Antibody substitutions against a bacterial colicin/pyocin immunity protein

The antibody covers a patch of helices and loops on a bacterial colicin/pyocin immunity protein. This surface is rich in acidic side chains, mixed with aliphatic residues and a pair of neighbouring tyrosines.

Target sequence: MNNKMDRNELIELVKKILDCEGTEEEVDEMISKLEQNVIDPDISDYIYYDDLTPEQIVDKALAYKPILL

Starting antibody Fv: VH: QVQLQQSGPRLVRPSQTLSLTCAISGDSVTGKKVYWSWIRQSPSRGLEWLGRTAYASEWKNDYAVSVKSRITVNPDTSRNQFTLQLNSVTPEDTALYYCARQHLPIRGPGKGYLDYWGQGTLVTVSS VL: QSALTQPASVSGSPGQSITISCTGTSSDIGGNGPVNWYQQHPDKAPKVLLYEDSRRASGVSSRFSGSKSGNTASLTISGLQAEDQADYHCSSFAGGTELVFGGGTKLTVL

Predicted starting complex, target first:
Amino acid sequence: MNNKMDRNELIELVKKILDCEGTEEEVDEMISKLEQNVIDPDISDYIYYDDLTPEQIVDKALAYKPILL
Amino acid sequence: QVQLQQSGPRLVRPSQTLSLTCAISGDSVTGKKVYWSWIRQSPSRGLEWLGRTAYASEWKNDYAVSVKSRITVNPDTSRNQFTLQLNSVTPEDTALYYCARQHLPIRGPGKGYLDYWGQGTLVTVSS
Amino acid sequence: QSALTQPASVSGSPGQSITISCTGTSSDIGGNGPVNWYQQHPDKAPKVLLYEDSRRASGVSSRFSGSKSGNTASLTISGLQAEDQADYHCSSFAGGTELVFGGGTKLTVL
Repeated sequence: MNNKMDRNELIELVKKILDCEGTEEEVDEMISKLEQNVIDPDISDYIYYDDLTPEQIVDKALAYKPILL
Repeated sequence: QVQLQQSGPRLVRPSQTLSLTCAISGDSVTGKKVYWSWIRQSPSRGLEWLGRTAYASEWKNDYAVSVKSRITVNPDTSRNQFTLQLNSVTPEDTALYYCARQHLPIRGPGKGYLDYWGQGTLVTVSS
Repeated sequence: QSALTQPASVSGSPGQSITISCTGTSSDIGGNGPVNWYQQHPDKAPKVLLYEDSRRASGVSSRFSGSKSGNTASLTISGLQAEDQADYHCSSFAGGTELVFGGGTKLTVL
């Protein structure tokens, strides 16, 4: 378990992002926070391009495996 | 400043392929939070969206149902452009063709608005 | 024909307010499809005014406002000016990603 944000915290953050909770600056900060808490470089693409639930977005990002270890 | 510059022939014969190019400056065809779209306009049908392409982990394409069997939208990363290819044209494909950048706001994935448009290319399909 | 229904024309005098309607179905506007509005002057490409029903694009005057209720969206232009004379197009999304347009409305400023 990583010590930054757990799965439930990530899901709640994604829910806030998808609901556009806050000002444009606040939403941009939430996206930046999300990007800082997962290894998957494509997580924001899942938000903008894919029709996924918050749980699906987070689980897809947490399943990311870098090609080179 | 984002600019979209269109090019391509203005006269195409029935049954041939219509091909148009949209060159992008001030942004990238692989840019985040955007799709690259083609739209046409005619007096009888008004504005019609035709299709779009975007890069997000992989290339994504969406095409309007009315042209899906005949259309291809191709990106070209080396030239920073994207093309429209519409096969088997008829006089009903005569229209003013636009390329446009489709910006993706946060709400509604893939459901953006067209914030930059090319200058338009009037294509006549006639024998 | 057009997926969304707009009046063919509307008119108003300088200083007045006018409203242009855009009506769809439960498959698009009524199904939470976001509504965008575009202004098009003669011989020019369309220009976005509003997106997501009521959000103004950058540089767009607060005289332009939008609303949506049920299957119908509305563009309101207050303080009508001569340069507002143009065609106005609404758009939304049907079945996910299919962008659909209204037939367009010609605004005449008298």

Residues are numbered sequentially along each chain, not by an antibody scheme. All structures and outcomes here are computed, and none has been confirmed by experiment.

Problem. Heavy-chain Y35 in CDR-H1 rests against target Y49, while heavy-chain A56 in CDR-H2 contacts target D45 and Y49. How do Y35→R and A56→V affect the starting design?

Solution. Computed binding goes down, and the starting design stays. No reliable bound structure emerges. Losing an aromatic partner for target Y49 or crowding it with valine could be responsible.

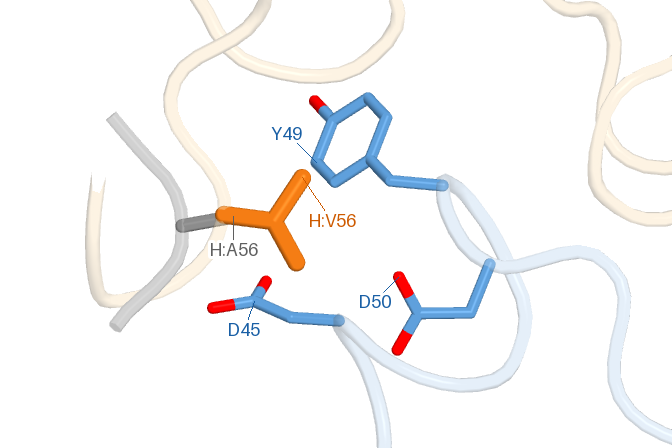
Heavy-chain A56→V near target D45, Y49 and D50, with the old side chain gray, the new one orange and target residues blue. Only one of the repeated predictions is pictured each time, with dashes for its possible hydrogen bonds; the description keeps to bonds found in a majority of the models.

Problem. In CDR-H1, heavy-chain G31 grazes target Y49 and heavy-chain K32 forms a salt bridge with target D45. What follows from G31→V and K32→M?

Solution. The design ranks worse and is set aside. Its placement on the target is uncertain, so contacts cannot show which substitution matters.

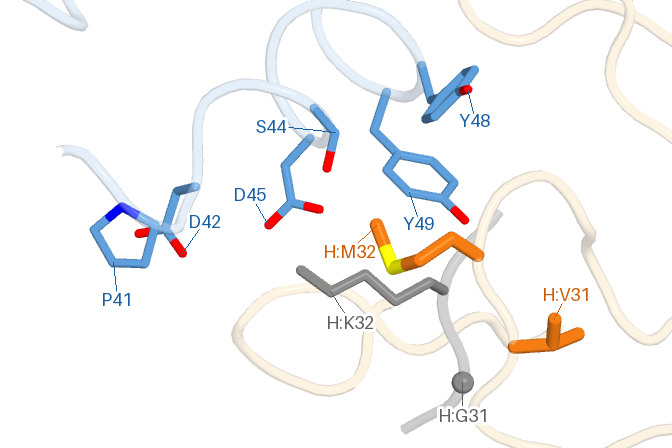
Heavy-chain G31→V and K32→M near target D45, Y48 and Y49.

Problem. Heavy-chain A56 lies against target D45 and Y49, and its neighbour S57 hydrogen-bonds to target D42. What do A56→H and S57→Y do?

Solution. They are predicted to impair binding and are dropped. The complex is not modelled with confidence, but rings may be too bulky where CDR-H2 approaches the target so closely.

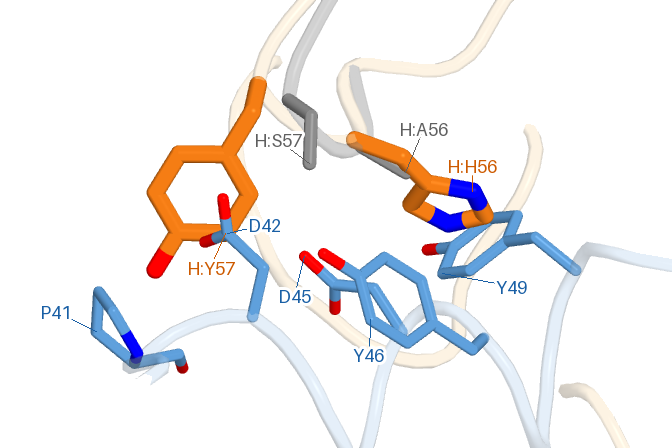
Heavy-chain A56→H and S57→Y, overlaid on the earlier design's pose, near target D42, D45 and Y49.

Problem. Heavy-chain I106 in CDR-H3 contacts target I17, C20, V27, I31 and Y48. Light-chain P34 in CDR-L1 has no consistent target contact. How does a design with I106→R and P34→Y fare?

Solution. It ranks better and becomes the best design so far. Heavy-chain R106 hydrogen-bonds to the backbone of target C20 and G22, while light-chain Y34 finds no steady partner. Heavy-chain K33 gains salt bridges to target E24 and D28, heavy-chain H103 gains a hydrogen bond to E24, and heavy-chain G110 loses its backbone bond to target Y48. The benefit may come from this wider rearrangement against the acidic helix more than from arginine itself.

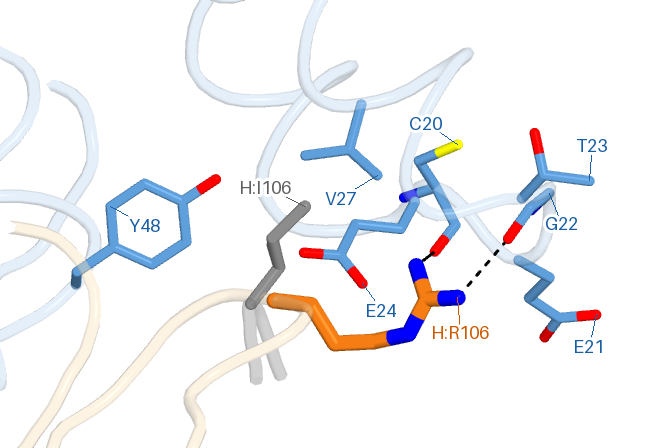
Heavy-chain I106→R near target C20, G22, V27 and Y48.

Problem. With heavy-chain R106 bonded to the backbone of target C20 and G22, heavy-chain R107 lies against target L18 and I47. What is the effect of R106→G and R107→P?

Solution. Computed binding goes up, and both substitutions are carried forward. Heavy-chain G106 only brushes target Y48, but P107 nestles among target I17, L18, I47 and Y48. Light-chain Y34 also gains a hydrogen bond to target E21. Proline's compact nonpolar ring probably suits this hydrophobic patch, and a small neighbour may give it room.

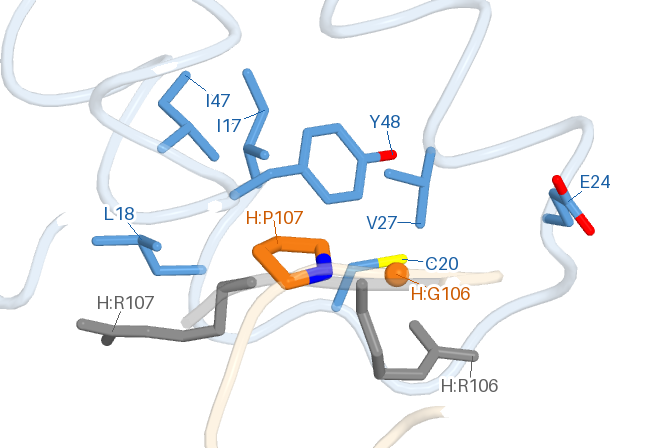
Heavy-chain R106→G and R107→P near target I17, L18, I47 and Y48.

Problem. Heavy-chain Y35 and K60 both touch target Y49, and K60, in CDR-H2, also forms a salt bridge with target D50. Where do Y35→F and K60→D leave the design?

Solution. It ranks far worse and is not kept. There is no dependable bound structure, though an aspartate facing target D50 would plausibly turn attraction into repulsion. Loss of the tyrosine hydroxyl may contribute.

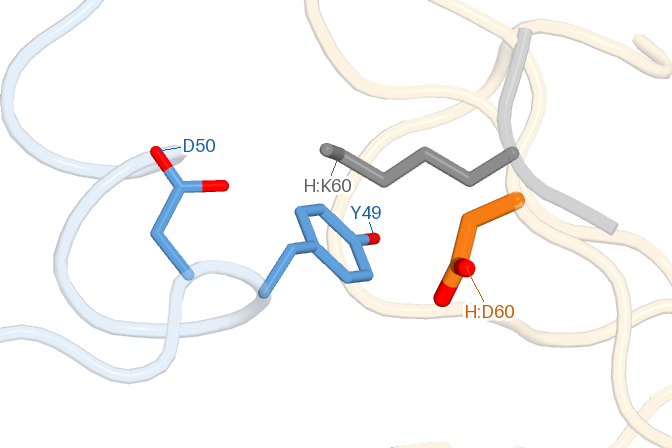
Heavy-chain K60→D near target Y49 and D50.

Problem. Heavy-chain K32 pairs with target D45, while heavy-chain G106 and K111 in CDR-H3 lightly touch target Y48 and C20, respectively. What happens with K32→F, G106→A and K111→R?

Solution. This is a better predicted binder and becomes the best design so far. Heavy-chain F32 lies against target S44, Y48 and Y49, A106 grazes target V27 and Y48, and R111 hydrogen-bonds to the backbone of target C20. Aromatic packing and the new bond may outweigh losing the salt bridge and the contact between heavy-chain L104 and target Y49. No single substitution can take the credit.

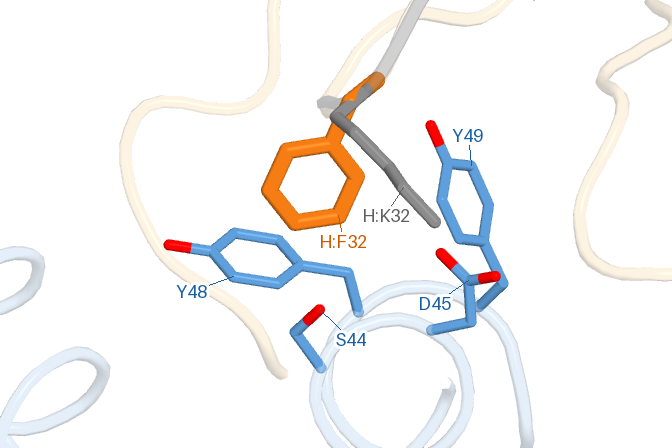
Heavy-chain K32→F near target S44, D45, Y48 and Y49.

Problem. Heavy-chain Y55 in CDR-H2 skims target Y49, and light-chain Y34 hydrogen-bonds to target E21. What comes of removing their hydroxyls with Y55→F and Y34→F?

Solution. Computed binding is about unchanged, and the tyrosines are retained. Heavy-chain F55 still skims target Y49, while light-chain F34 loses steady contact. Neither hydroxyl seems to contribute much.

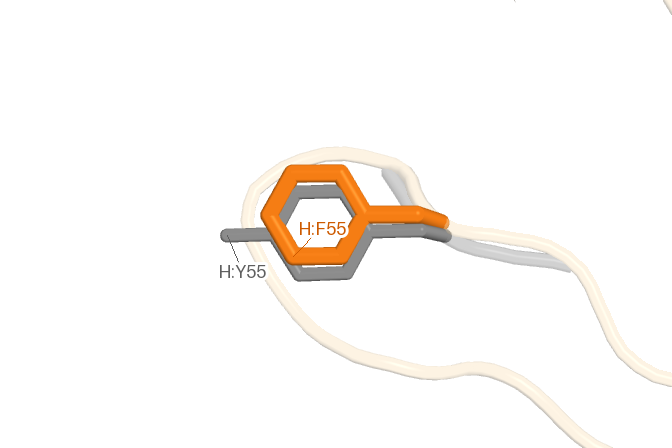
Heavy-chain Y55→F, with no target residue close enough to be drawn.

Problem. Heavy-chain A106 grazes target V27 and Y48, and heavy-chain P107 sits among target I17, L18, I47 and Y48. How do A106→L and P107→F compare?

Solution. Computed binding goes down sharply, and the pair is discarded. The antibody cannot be placed reliably. Both side chains remain nonpolar, so added bulk or the loss of proline's backbone constraint is a likely cause.

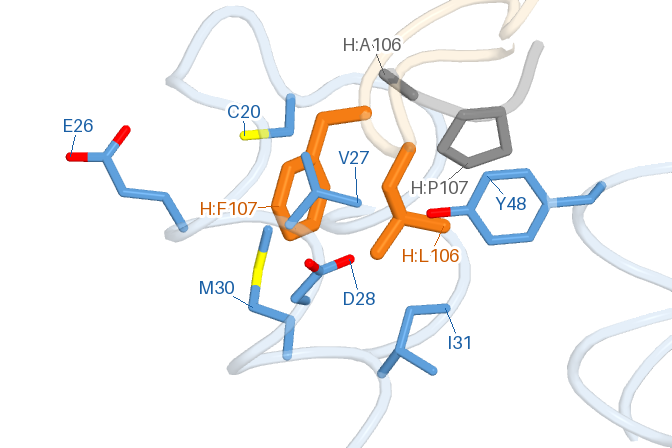
Heavy-chain A106→L and P107→F, overlaid on the earlier design's pose, near target C20, V27, I31 and Y48.

Problem. Heavy-chain K33 in CDR-H1 forms salt bridges with target E24 and D28, leans on Y48 and makes a backbone hydrogen bond to Y49. Heavy-chain P105 in CDR-H3 rests on target E24. What do K33→R and P105→S bring?

Solution. The result is a far poorer predicted binder and is not kept. Heavy-chain R33 preserves the lysine's contacts, but S105 scarcely reaches target E24. Heavy-chain H103 and R111 lose their hydrogen bonds, and P107 shifts from target L18 to C20. Heavy-chain S57 and L104 gain contacts with target D45 and Y49, respectively, apparently too little to offset a disturbed CDR-H3.

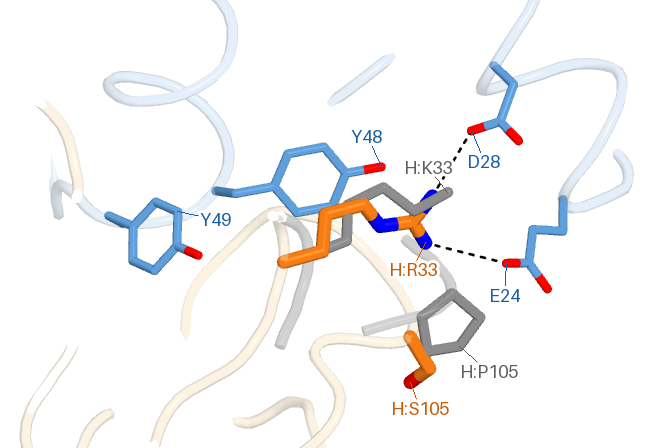
Heavy-chain K33→R and P105→S near target E24, D28, Y48 and Y49.

Problem. Heavy-chain F32 covers target S44, Y48 and Y49, whereas heavy-chain A106 just reaches target V27 and Y48. What results from F32→V and A106→Y?

Solution. They are predicted to impair binding greatly and are dropped. Heavy-chain Y106 contacts target C20, T23, E24 and V27 and hydrogen-bonds to the backbone of G22 and E24. Heavy-chain L104 regains target Y49, but V32 only brushes it, and R111 loses its bond to target C20. The new contacts seemingly cannot repay these losses.

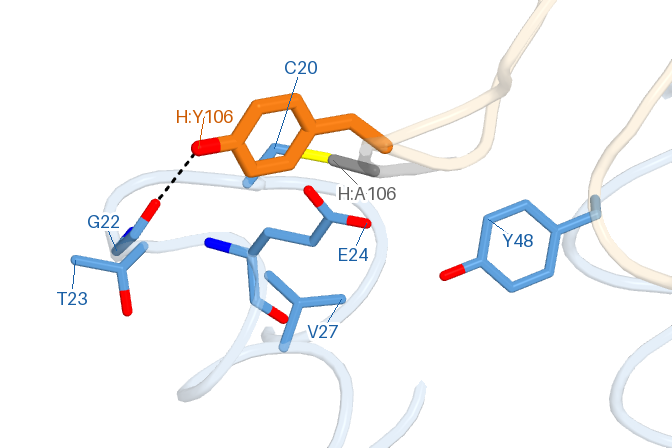
Heavy-chain A106→Y near target C20, G22, T23, E24 and V27.

Problem. Heavy-chain Y35 touches target Y49, P107 occupies the hydrophobic patch around target I17 and I47, and R111 bonds to the backbone of target C20. How does the design respond to Y35→L, P107→H and R111→V?

Solution. It ranks far worse, and the best design so far stands. With no trustworthy complex, the cause is unresolved, although polar histidine may fit the hydrophobic patch poorly.

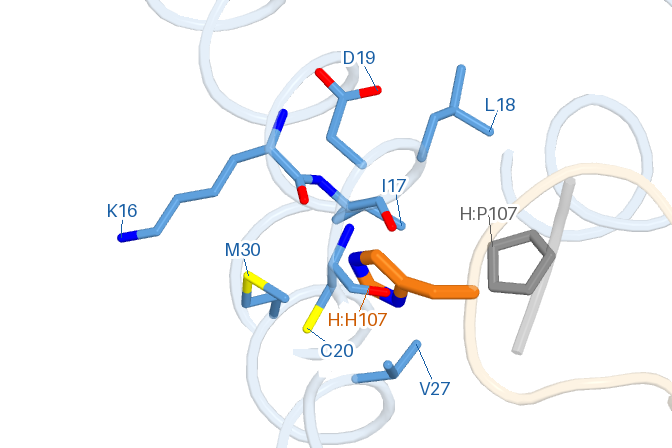
Heavy-chain P107→H, overlaid on the earlier design's pose, near target I17, L18 and C20.

Problem. Heavy-chain S57 hydrogen-bonds to target D42, and heavy-chain P107 contacts target I17, L18, I47 and Y48. What is expected of S57→D and P107→N?

Solution. Computed binding goes down steeply, so neither is kept. The bound arrangement is uncertain. Aspartate may repel target D42, and asparagine offers neither proline's rigidity nor its nonpolar surface.

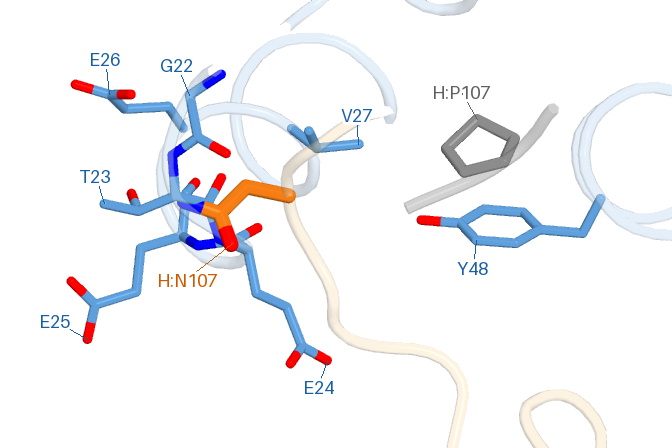
Heavy-chain P107→N, overlaid on the earlier design's pose, near target E24, V27 and Y48.

Problem. Heavy-chain F32 contacts target S44, Y48 and Y49, and heavy-chain A54 in CDR-H2 also meets Y49. Light-chain R55 in CDR-L2 hydrogen-bonds to the backbone of target E21 and G22. How do F32→R, A54→V and R55→K fare?

Solution. This design is a poorer predicted binder and is set aside. Heavy-chain R32 hydrogen-bonds to target S44 and forms a salt bridge with D45. Heavy-chain V54 and light-chain K55 keep their predecessors' contacts, while target Y49 gains heavy-chain L104 and loses heavy-chain K60. Polar contacts at heavy-chain position 32 may be worth less than aromatic packing, though that substitution is not isolated.

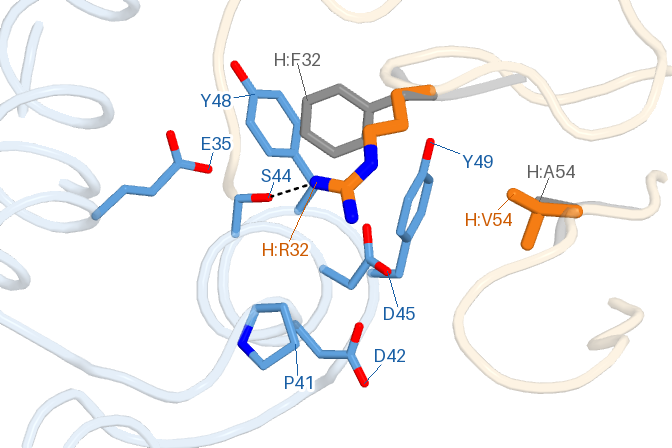
Heavy-chain F32→R and A54→V near target S44, D45, Y48 and Y49.

Problem. Heavy-chain K33 engages target E24, D28, Y48 and Y49, while light-chain G96 in CDR-L3 has no steady target contact. What do K33→R and G96→K do together?

Solution. The design ranks far worse and is discarded. Heavy-chain R33 keeps the salt bridges and adds a hydrogen bond to target Y48, and light-chain K96 gains a salt bridge with target D51. These contacts do not explain the result.

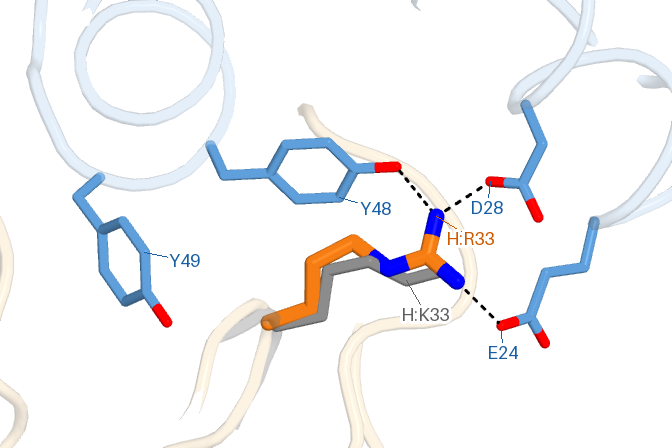
Heavy-chain K33→R near target E24, D28, Y48 and Y49.

Problem. Heavy-chain K33 bridges target E24 and D28, and heavy-chain A106 lightly touches target V27 and Y48. What happens when K33→R accompanies A106→R?

Solution. The pair is predicted to impair binding severely and is not kept. Heavy-chain R33 retains the salt bridges, and R106 bonds to the backbone of target C20 and G22. However, heavy-chain R111 loses its bond to C20 and light-chain R55 its bond to G22. Arginine at 106 was part of an earlier improvement, but here it may compete for backbone sites already occupied.

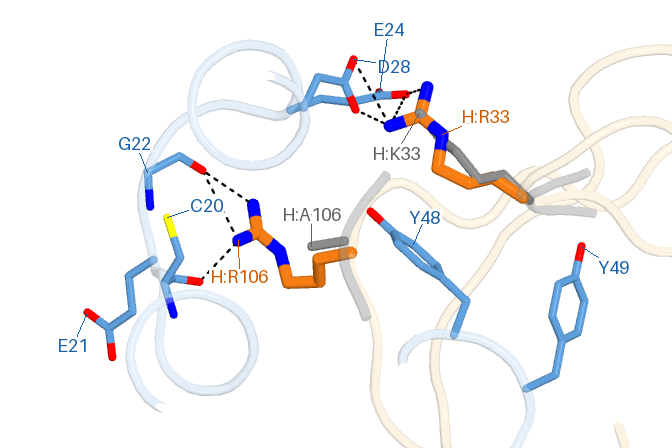
Heavy-chain K33→R and A106→R near target C20, G22, E24 and D28.

The best design overall ranks far better than the start and has a confidently modelled interface. It carries heavy-chain K32→F, I106→A, R107→P and K111→R, with light-chain P34→Y.

Final antibody Fv: VH: QVQLQQSGPRLVRPSQTLSLTCAISGDSVTGFKVYWSWIRQSPSRGLEWLGRTAYASEWKNDYAVSVKSRITVNPDTSRNQFTLQLNSVTPEDTALYYCARQHLPAPGPGRGYLDYWGQGTLVTVSS VL: QSALTQPASVSGSPGQSITISCTGTSSDIGGNGYVNWYQQHPDKAPKVLLYEDSRRASGVSSRFSGSKSGNTASLTISGLQAEDQADYHCSSFAGGTELVFGGGTKLTVL

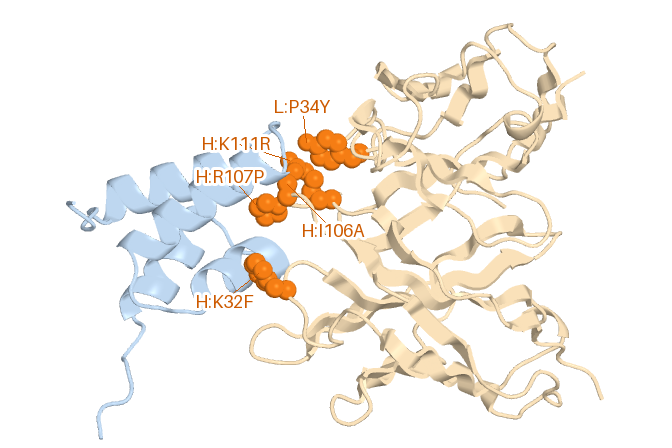
The whole final complex, with the target pale blue, the binder pale orange and side chains that differ from the start as orange spheres.

The predictions favor a binder that surrounds target Y48 and Y49, using aromatic residues at heavy-chain 32 and 35 and small ones at 54 and 56. For the acidic surroundings, they favor heavy-chain K33 facing target E24 and D28, K60 facing target D50, and S57 facing target D42. In heavy-chain CDR-H3, they favor P105 against target E24, a small residue at 106, P107 on the hydrophobic patch, and R111 reaching the backbone of target C20. The hydroxyls of heavy-chain Y55 and light-chain Y34 appear dispensable.

Because the substitutions come in groups, these preferences are inferences. The predictions argue against acidic residues facing target D42 or D50, bulky residues at heavy-chain 56 or at 106 beside P107, and replacing that proline. They also disfavor arginine at heavy-chain 33: every design carrying it ranks far worse, even with its salt bridges intact.